Mutating a minibinder against ribonuclease H

The target is ribonuclease H from an unclassified Candidatus Dependentiae bacterium.

Target sequence: MKQLEMFELSQKLPEKATWTLSVDGASRKNPGPAGAGVCLNRGEEPVFCEGFFLGVQTNNEAEYSALLLGLAAAQDFIKPGEKLLIISDSELLVRQVLGMYKVKKPELRVLYERVMVFFPLYKSSIKHVLREKNACADALANKGIDSKNGIPAYLRERTGL

Starting binder: NIDHTEEDLEFFKELRKFLKKKMTEEKIWEFAKEVIPLVIKTKDPREAAFLIQANQVASEILN

Structure prediction before any mutation:
Amino acid sequence: MKQLEMFELSQKLPEKATWTLSVDGASRKNPGPAGAGVCLNRGEEPVFCEGFFLGVQTNNEAEYSALLLGLAAAQDFIKPGEKLLIISDSELLVRQVLGMYKVKKPELRVLYERVMVFFPLYKSSIKHVLREKNACADALANKGIDSKNGIPAYLRERTGL
Amino acid sequence: NIDHTEEDLEFFKELRKFLKKKMTEEKIWEFAKEVIPLVIKTKDPREAAFLIQANQVASEILN
Repeated sequence: MKQLEMFELSQKLPEKATWTLSVDGASRKNPGPAGAGVCLNRGEEPVFCEGFFLGVQTNNEAEYSALLLGLAAAQDFIKPGEKLLIISDSELLVRQVLGMYKVKKPELRVLYERVMVFFPLYKSSIKHVLREKNACADALANKGIDSKNGIPAYLRERTGL
Repeated sequence: NIDHTEEDLEFFKELRKFLKKKMTEEKIWEFAKEVIPLVIKTKDPREAAFLIQANQVASEILN
């Protein structure tokens, strides 16, 4: 079975998860002022929904930073064995996390490697959605830029951001 | 890719056996959480690769 067919199949399989982590990165002038939107829900209940200012990053760096911050924050809420669905509107990020596409840029690879060390903590799957279906995370990312809401110290330490 | 030494490979084999036999799911999860900051802080690519693989052993058992 080819990688593209496996990707499409992985996106279509029904997933029942206790937790949903929606993430989005935004950059104004790629690279430029960037934000991370992170929304963690237990079922339909929002538990951790924050927008963070990332400083200057590309769009792809912001997408990875948002996922990294989300995974780092989730360890305060998710118990061992609970299922996590990760939602991103970055098809590139989703394919790279699934191991279908290599991460070549050095700056992006650092973020990717950090994401991958968190990823095993969770019984997780990752799904690509259209941007319109990720509106909450998108709004949080932009709020992070507009408010200059810095990453709190405990998340900086967990992520190295 | 950094190739692991024969000593490293034996360590991962013993780690997998130890975690499966001696630890609860919760304790394996705590082990994985303790490894993460070490990967974040290290500047040595070989040490990072070793620690990432140790975490992947834990993940294989948890998942």

Every structure and binding outcome here comes from prediction, and none has been measured.

1. We begin with Glu25Asp and Ala32Glu in the binder's second helix. Glu25 grazes the target's Pro80 and Gly81, and Ala32 grazes its Leu121. Relative to the template, meaning our best design so far, the pair greatly weakens the predicted association. No reliable pose emerges. A charge beside a greasy leucine may be costly, but we cannot separate the mutations.

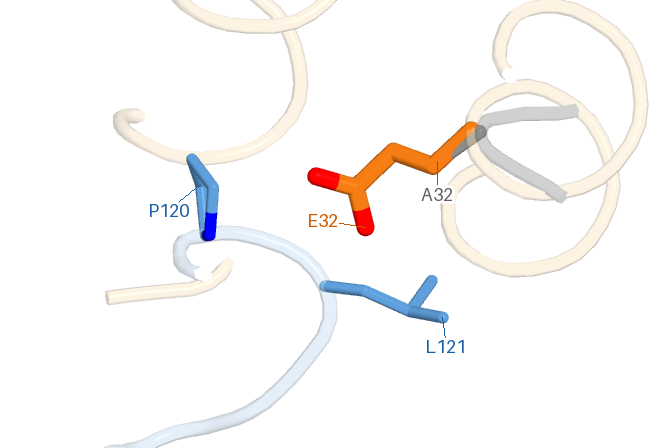
Ala32Glu near the target's Pro120 and Leu121, with the old side chain gray, the new one orange and target residues blue, as in all close-ups. Dashes in these pictures mark polar contacts in a single prediction; the description keeps to bonds found in a majority of the models.

2. Next come Ile40Val and Ser59Asn. Ile40 rests against the target's Arg114 and Thr159, while Ser59, in the third helix, sits on its Pro120. The computed verdict is detrimental, and the binder's placement becomes uncertain. Valine may fall short of its partners, or asparagine may fit poorly against the proline ring.

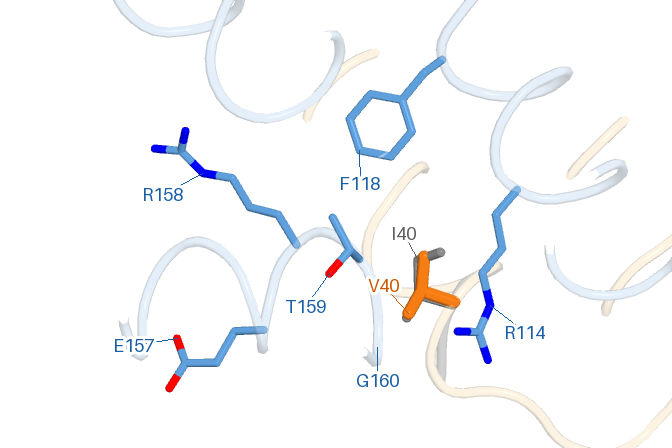
Ile40Val with the target's Arg114, Phe118 and Glu157 through Gly160.

3. Here we examine Trp29Phe and Ser59Thr. Trp29 lies against the target's Pro80 and Leu121 and hydrogen-bonds to that leucine's backbone; Ser59 meets its Pro120. Predicted binding is enhanced, and both mutations enter the template. Phe29 keeps the packing without the hydrogen bond, Thr59 stays on Pro120, and the binder's Ile40 now reaches the target's Phe118. A smaller ring and an added methyl group may seat better on this nonpolar surface, though either could be responsible.

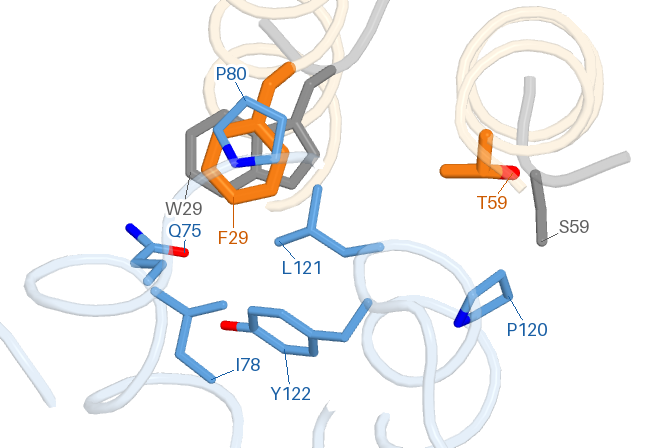
Trp29Phe and Ser59Thr around the target's Pro80, Pro120 and Leu121.

4. Now take Asn1Met and Thr59Ser. Asn1 has no lasting target contact, and Thr59 leans on the target's Pro120. This variant is expected to bind more loosely than the template. Met1 finds no steady partner, while Ser59 keeps Pro120 and even hydrogen-bonds to its backbone. That suggests threonine's methyl group is worth more than the bond, although an effect from position 1 remains possible.

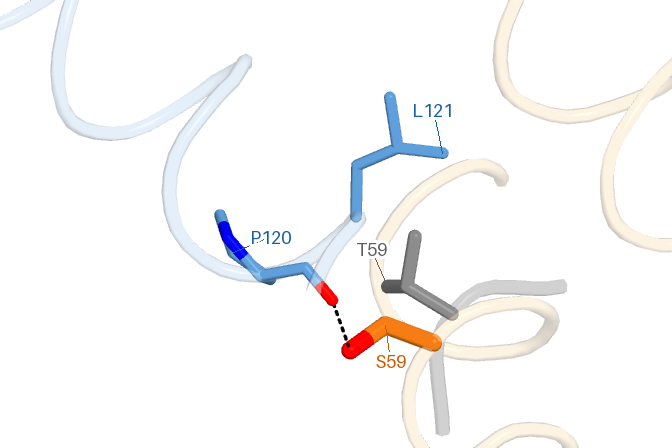
Thr59Ser beside the target's Pro120 and Leu121.

5. This binder carries Glu25Ala and Ala54Val. Glu25 presses on the target's Pro80 in the template, and Ala54, in the third helix, makes no steady target contact. The variant outperforms the template in predicted binding, so we keep both. Ala25 only brushes Pro80, and Val54 still has no regular partner. The contacts do not explain the gain; shedding a charge near proline or firming up the binder's fold might.

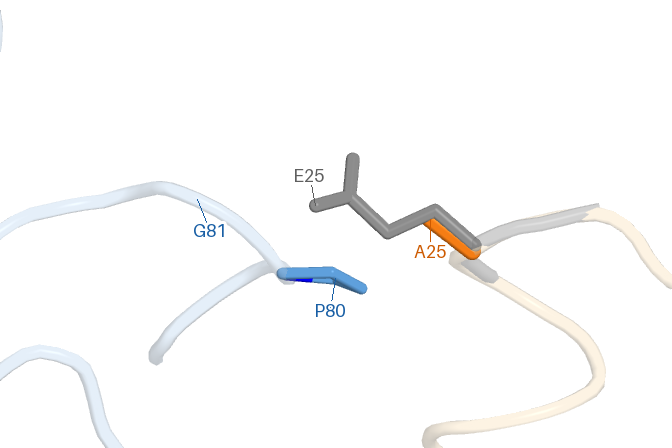
Glu25Ala near the target's Pro80 and Gly81.

6. We turn to Lys33Pro and Asn63Leu. Lys33 lies along the target's Gln75 and Leu121. Asn63, the binder's last residue, hydrogen-bonds to the target backbone at Pro120, Tyr122 and Lys123, and also rests on Lys123. The modelled interface binds far worse, with no trustworthy pose. Proline probably disturbs the second helix, and leucine's side chain cannot form hydrogen bonds.

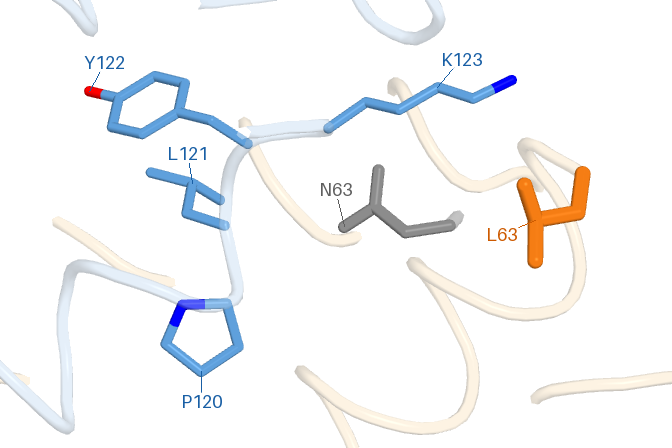
Asn63Leu, overlaid on the template's pose, with the target's Pro120 through Lys123.

7. This round pairs Lys33Arg with Asn55Gln. Lys33 contacts the target's Gln75 and Leu121, and Asn55, in the third helix, hydrogen-bonds to the backbone of its Val117. Relative to the template, the predicted association is much weaker. Arg33 keeps both partners and adds a bond to the Gln75 backbone, and Gln55 still bonds to Val117. However, the binder's Ile36 loses the target's Leu121. Perhaps the longer side chains hold their polar partners at the expense of close hydrophobic packing.

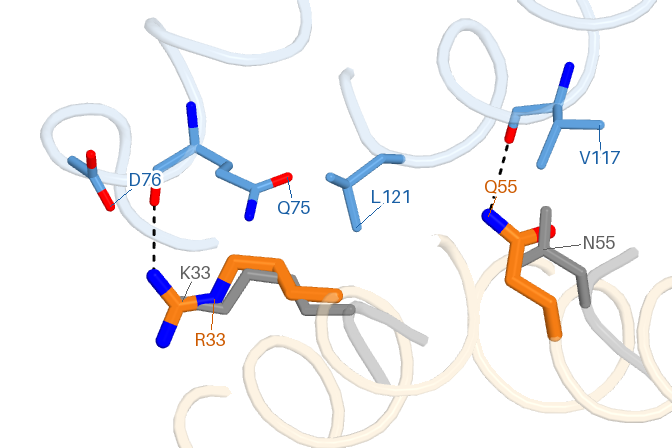
Lys33Arg and Asn55Gln with the target's Gln75, Val117 and Leu121.

8. Consider Ala25Arg and Asn63Phe. Ala25 skims the target's Pro80, while Asn63 bonds to its backbone at Pro120, Tyr122 and Lys123. The computed verdict is strongly detrimental. Arg25 hardly engages Pro80, and Phe63 lies against the target's Leu121, Tyr122 and Lys123 with the hydrogen bonds gone. Packing seems a poor substitute for those bonds, though the arginine may contribute.

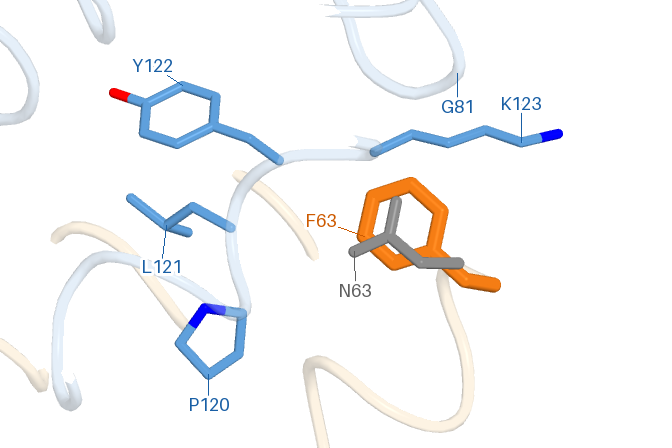
Asn63Phe beside the target's Gly81 and Pro120 through Lys123.

9. Here we examine Phe29Trp and Thr59Ala. Phe29 covers the target's Pro80 and Leu121, and Thr59 its Pro120. Predicted binding is sharply diminished. Trp29 adds the target's Tyr122, and the binder's Ala59 and Ala32 pick up Leu121. Meanwhile the binder's Lys33 loses Leu121, its Ile40 loses Phe118, and its Asn55 no longer bonds to Val117. A larger ring and a smaller residue at 59 may shift the binder off its other supports.

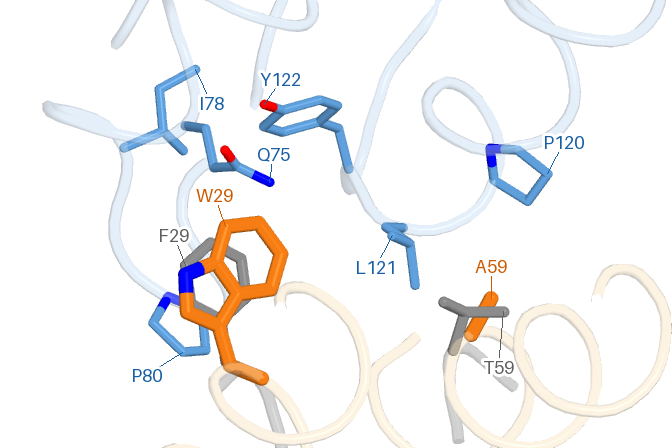
Phe29Trp and Thr59Ala around the target's Pro80, Pro120, Leu121 and Tyr122.

10. Ile52Lys and Leu62Ala both lie in the third helix. Ile52 just reaches the target's Val117, and Leu62 lightly touches its Pro80 and Leu121. This variant is expected to bind far more loosely. Lys52 remains marginal, and Ala62 grazes the target's Pro80 and Gly81. The binder's Phe29 even gains the target's Ile78, and its Asn63 bonds to the Leu121 backbone. These contacts hardly explain the drop, so the original side chains may support the binder's own fold.

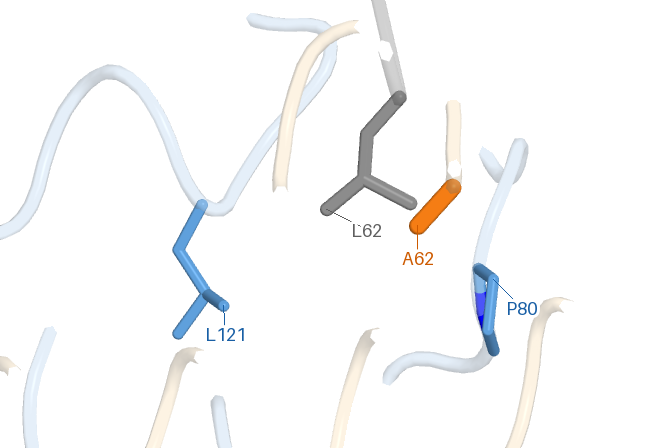
Leu62Ala near the target's Pro80 and Leu121.

11. This binder carries Pro37Arg and Ile52Val. Pro37, in the second helix, has no steady target partner, and Ile52 brushes the target's Val117. The variant outperforms the template in predicted binding, and both mutations carry forward. Arg37 just reaches the target's Glu157, and Val52 still brushes Val117. The binder's Phe29 gains the target's Tyr122, and its Ile40 gains Arg158. Removing proline may relax the helix, and arginine complements the nearby acid, but neither mutation is tested alone.

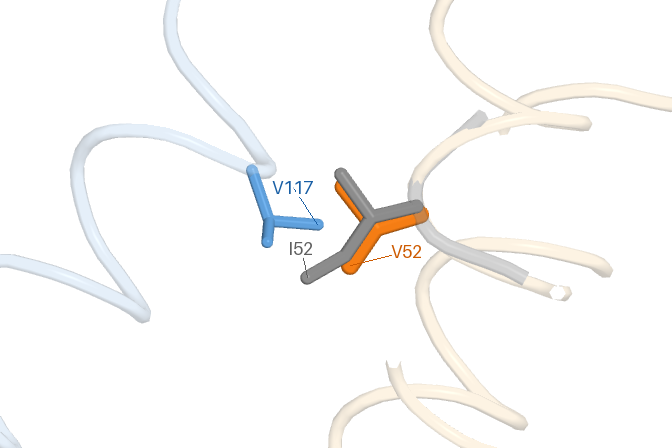
Ile52Val beside the target's Val117.

12. Next are Asn55Asp and Asn63Gly. Asn55 bonds to the target backbone at Val117; Asn63 does so at Pro120 and Tyr122, and rests on Lys123. The modelled interface binds far worse, and no dependable pose is found. Aspartate lacks the amide that donates to a backbone carbonyl, and glycine has no side chain, so both polar anchors are probably compromised.

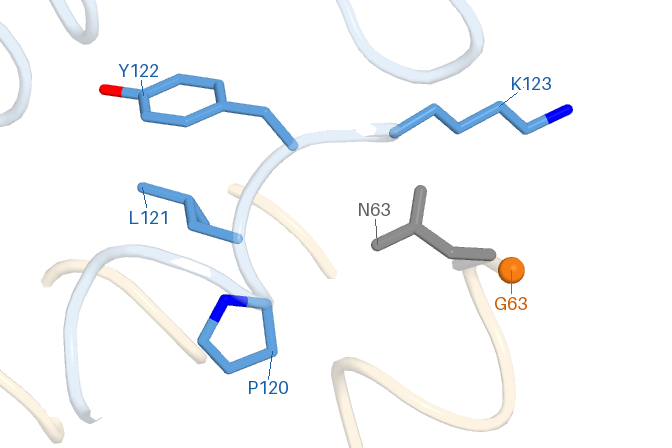
Asn63Gly, overlaid on the template's pose, with the target's Pro120 through Lys123.

13. We try Ile36Gln and Thr59Asn. Ile36, in the second helix, nestles among the target's Val117, Phe118 and Leu121, while Thr59 meets its Pro120. Relative to the template, the predicted association weakens greatly, leaving the pose unresolved. Glutamine likely suits that hydrophobic cluster poorly. Asn59 also accompanied a loss in round 2, so it may share the blame.

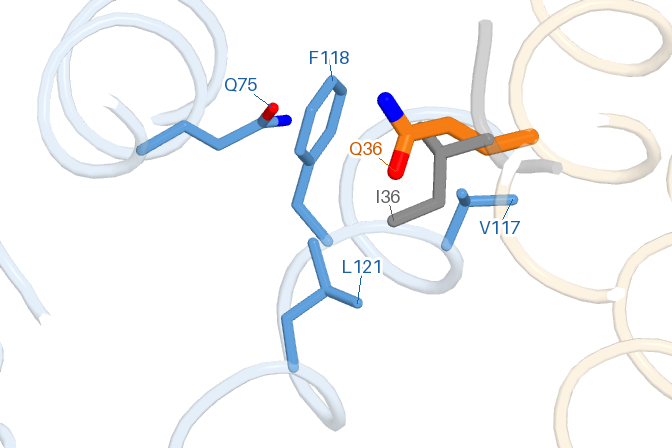
Ile36Gln among the target's Gln75, Val117, Phe118 and Leu121.

14. Now come Arg37His and Asn63Gln. Arg37 grazes the target's Glu157, and Asn63 bonds to its Pro120 and Tyr122 while touching Lys123. The computed verdict is roughly inconsequential, and the template stays. His37 settles against Glu157, and Gln63 keeps the backbone bonds but loses Lys123. Unlike leucine, phenylalanine and glycine, glutamine retains an amide, which may be what position 63 needs.

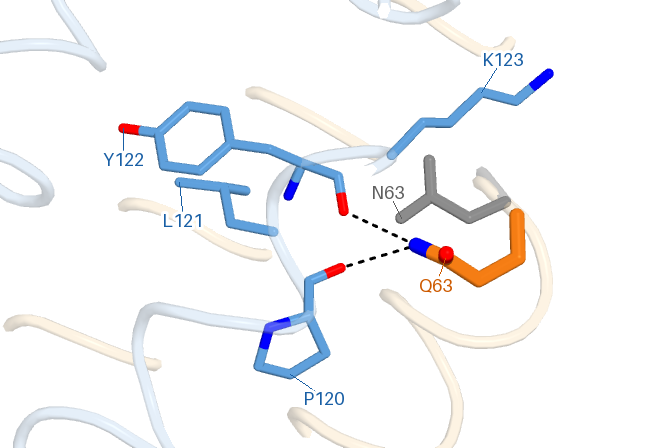
Asn63Gln with the target's Pro120 through Lys123.

15. Here we examine Phe29Arg and Leu62Phe. Phe29 spans the target's Pro80, Leu121 and Tyr122, while Leu62 skims its Pro80, Leu121 and Lys123. Predicted binding is greatly diminished. Arg29 bonds to the target backbone at Ile78 and Leu121 but gives up Tyr122, and both it and Phe62 press on Pro80 and Leu121. The binder's Ala25 closes on Pro80, but its Ile40 loses Phe118, and its Asn63 loses Lys123 and the Tyr122 bond. Crowding around Pro80 may pull other contacts apart.

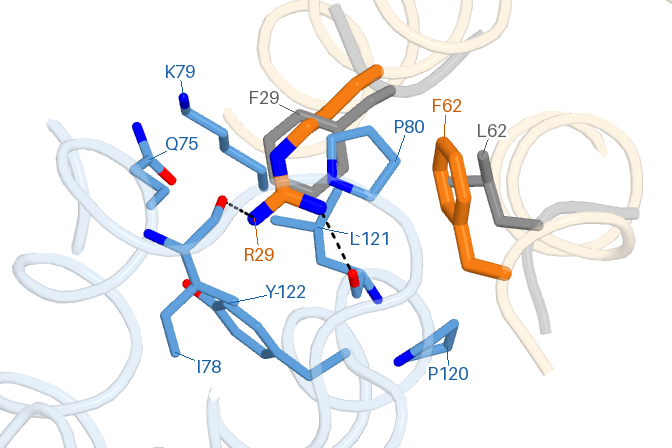
Phe29Arg and Leu62Phe around the target's Ile78, Pro80, Leu121 and Tyr122.

16. Take Lys33Gln and Arg37Met. Lys33 lies on the target's Gln75 and Leu121 and now bonds to the Gln75 backbone; Arg37 brushes its Glu157. This variant is expected to bind more loosely. Gln33 keeps the packing without the bond, Met37 rests on Glu157, and the binder's Ile40 loses the target's Arg158. Those losses may explain it. Charge at 37 seems a less likely cause, since histidine, often neutral, was tolerated.

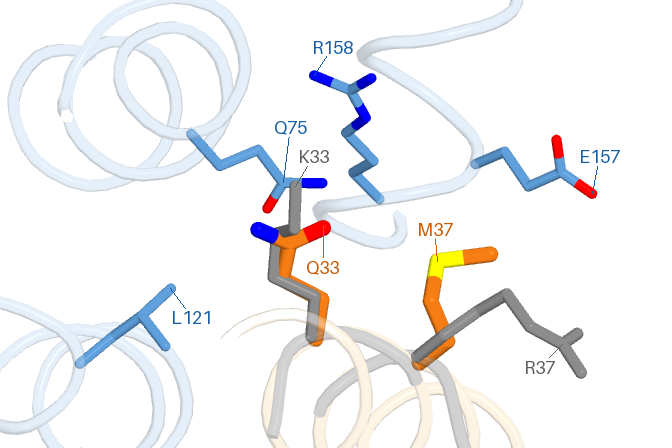
Lys33Gln and Arg37Met with the target's Gln75, Leu121, Glu157 and Arg158.

The best design is the template from round 11, carrying Glu25Ala, Trp29Phe, Pro37Arg, Ile52Val, Ala54Val and Ser59Thr. It is predicted to bind far better than the start, with a confidently modelled interface.

Final binder: NIDHTEEDLEFFKELRKFLKKKMTAEKIFEFAKEVIRLVIKTKDPREAAFLVQVNQVATEILN

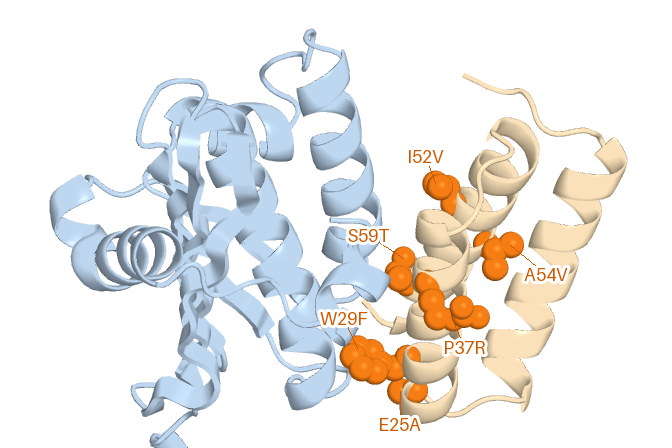
The final complex, with the target pale blue, the binder pale orange and side chains that differ from the start as orange spheres.

So what does this target want? The predictions favor a snug hydrophobic face on the binder's second helix. Phe29 covers the target's Pro80, Leu121 and Tyr122; Ile36 meets its Val117, Phe118 and Leu121; Val39 backs up the Val117 contact; and Ile40 reaches its Arg114, Phe118, Arg158 and Thr159. From the third helix, the binder's Thr59 offers a small branched side chain to the target's Pro120.

Around that face, they favor polar groups that reach the target's backbone: the binder's Lys33 to Gln75, its Asn55 to Val117, and asparagine or glutamine at 63 to Pro120 and Tyr122.

They disfavor proline in the second helix, charge at binder position 32, a polar residue at 36, tryptophan or arginine at 29, longer side chains at 33 and 55, and losing the amide at 55 or 63. Position 52 appears to prefer a nonpolar residue, and 62 its leucine. Every round changes two residues, so these preferences are inferences. Throughout, an extra hydrogen bond or contact does not by itself improve predicted binding, particularly when packing elsewhere gives way.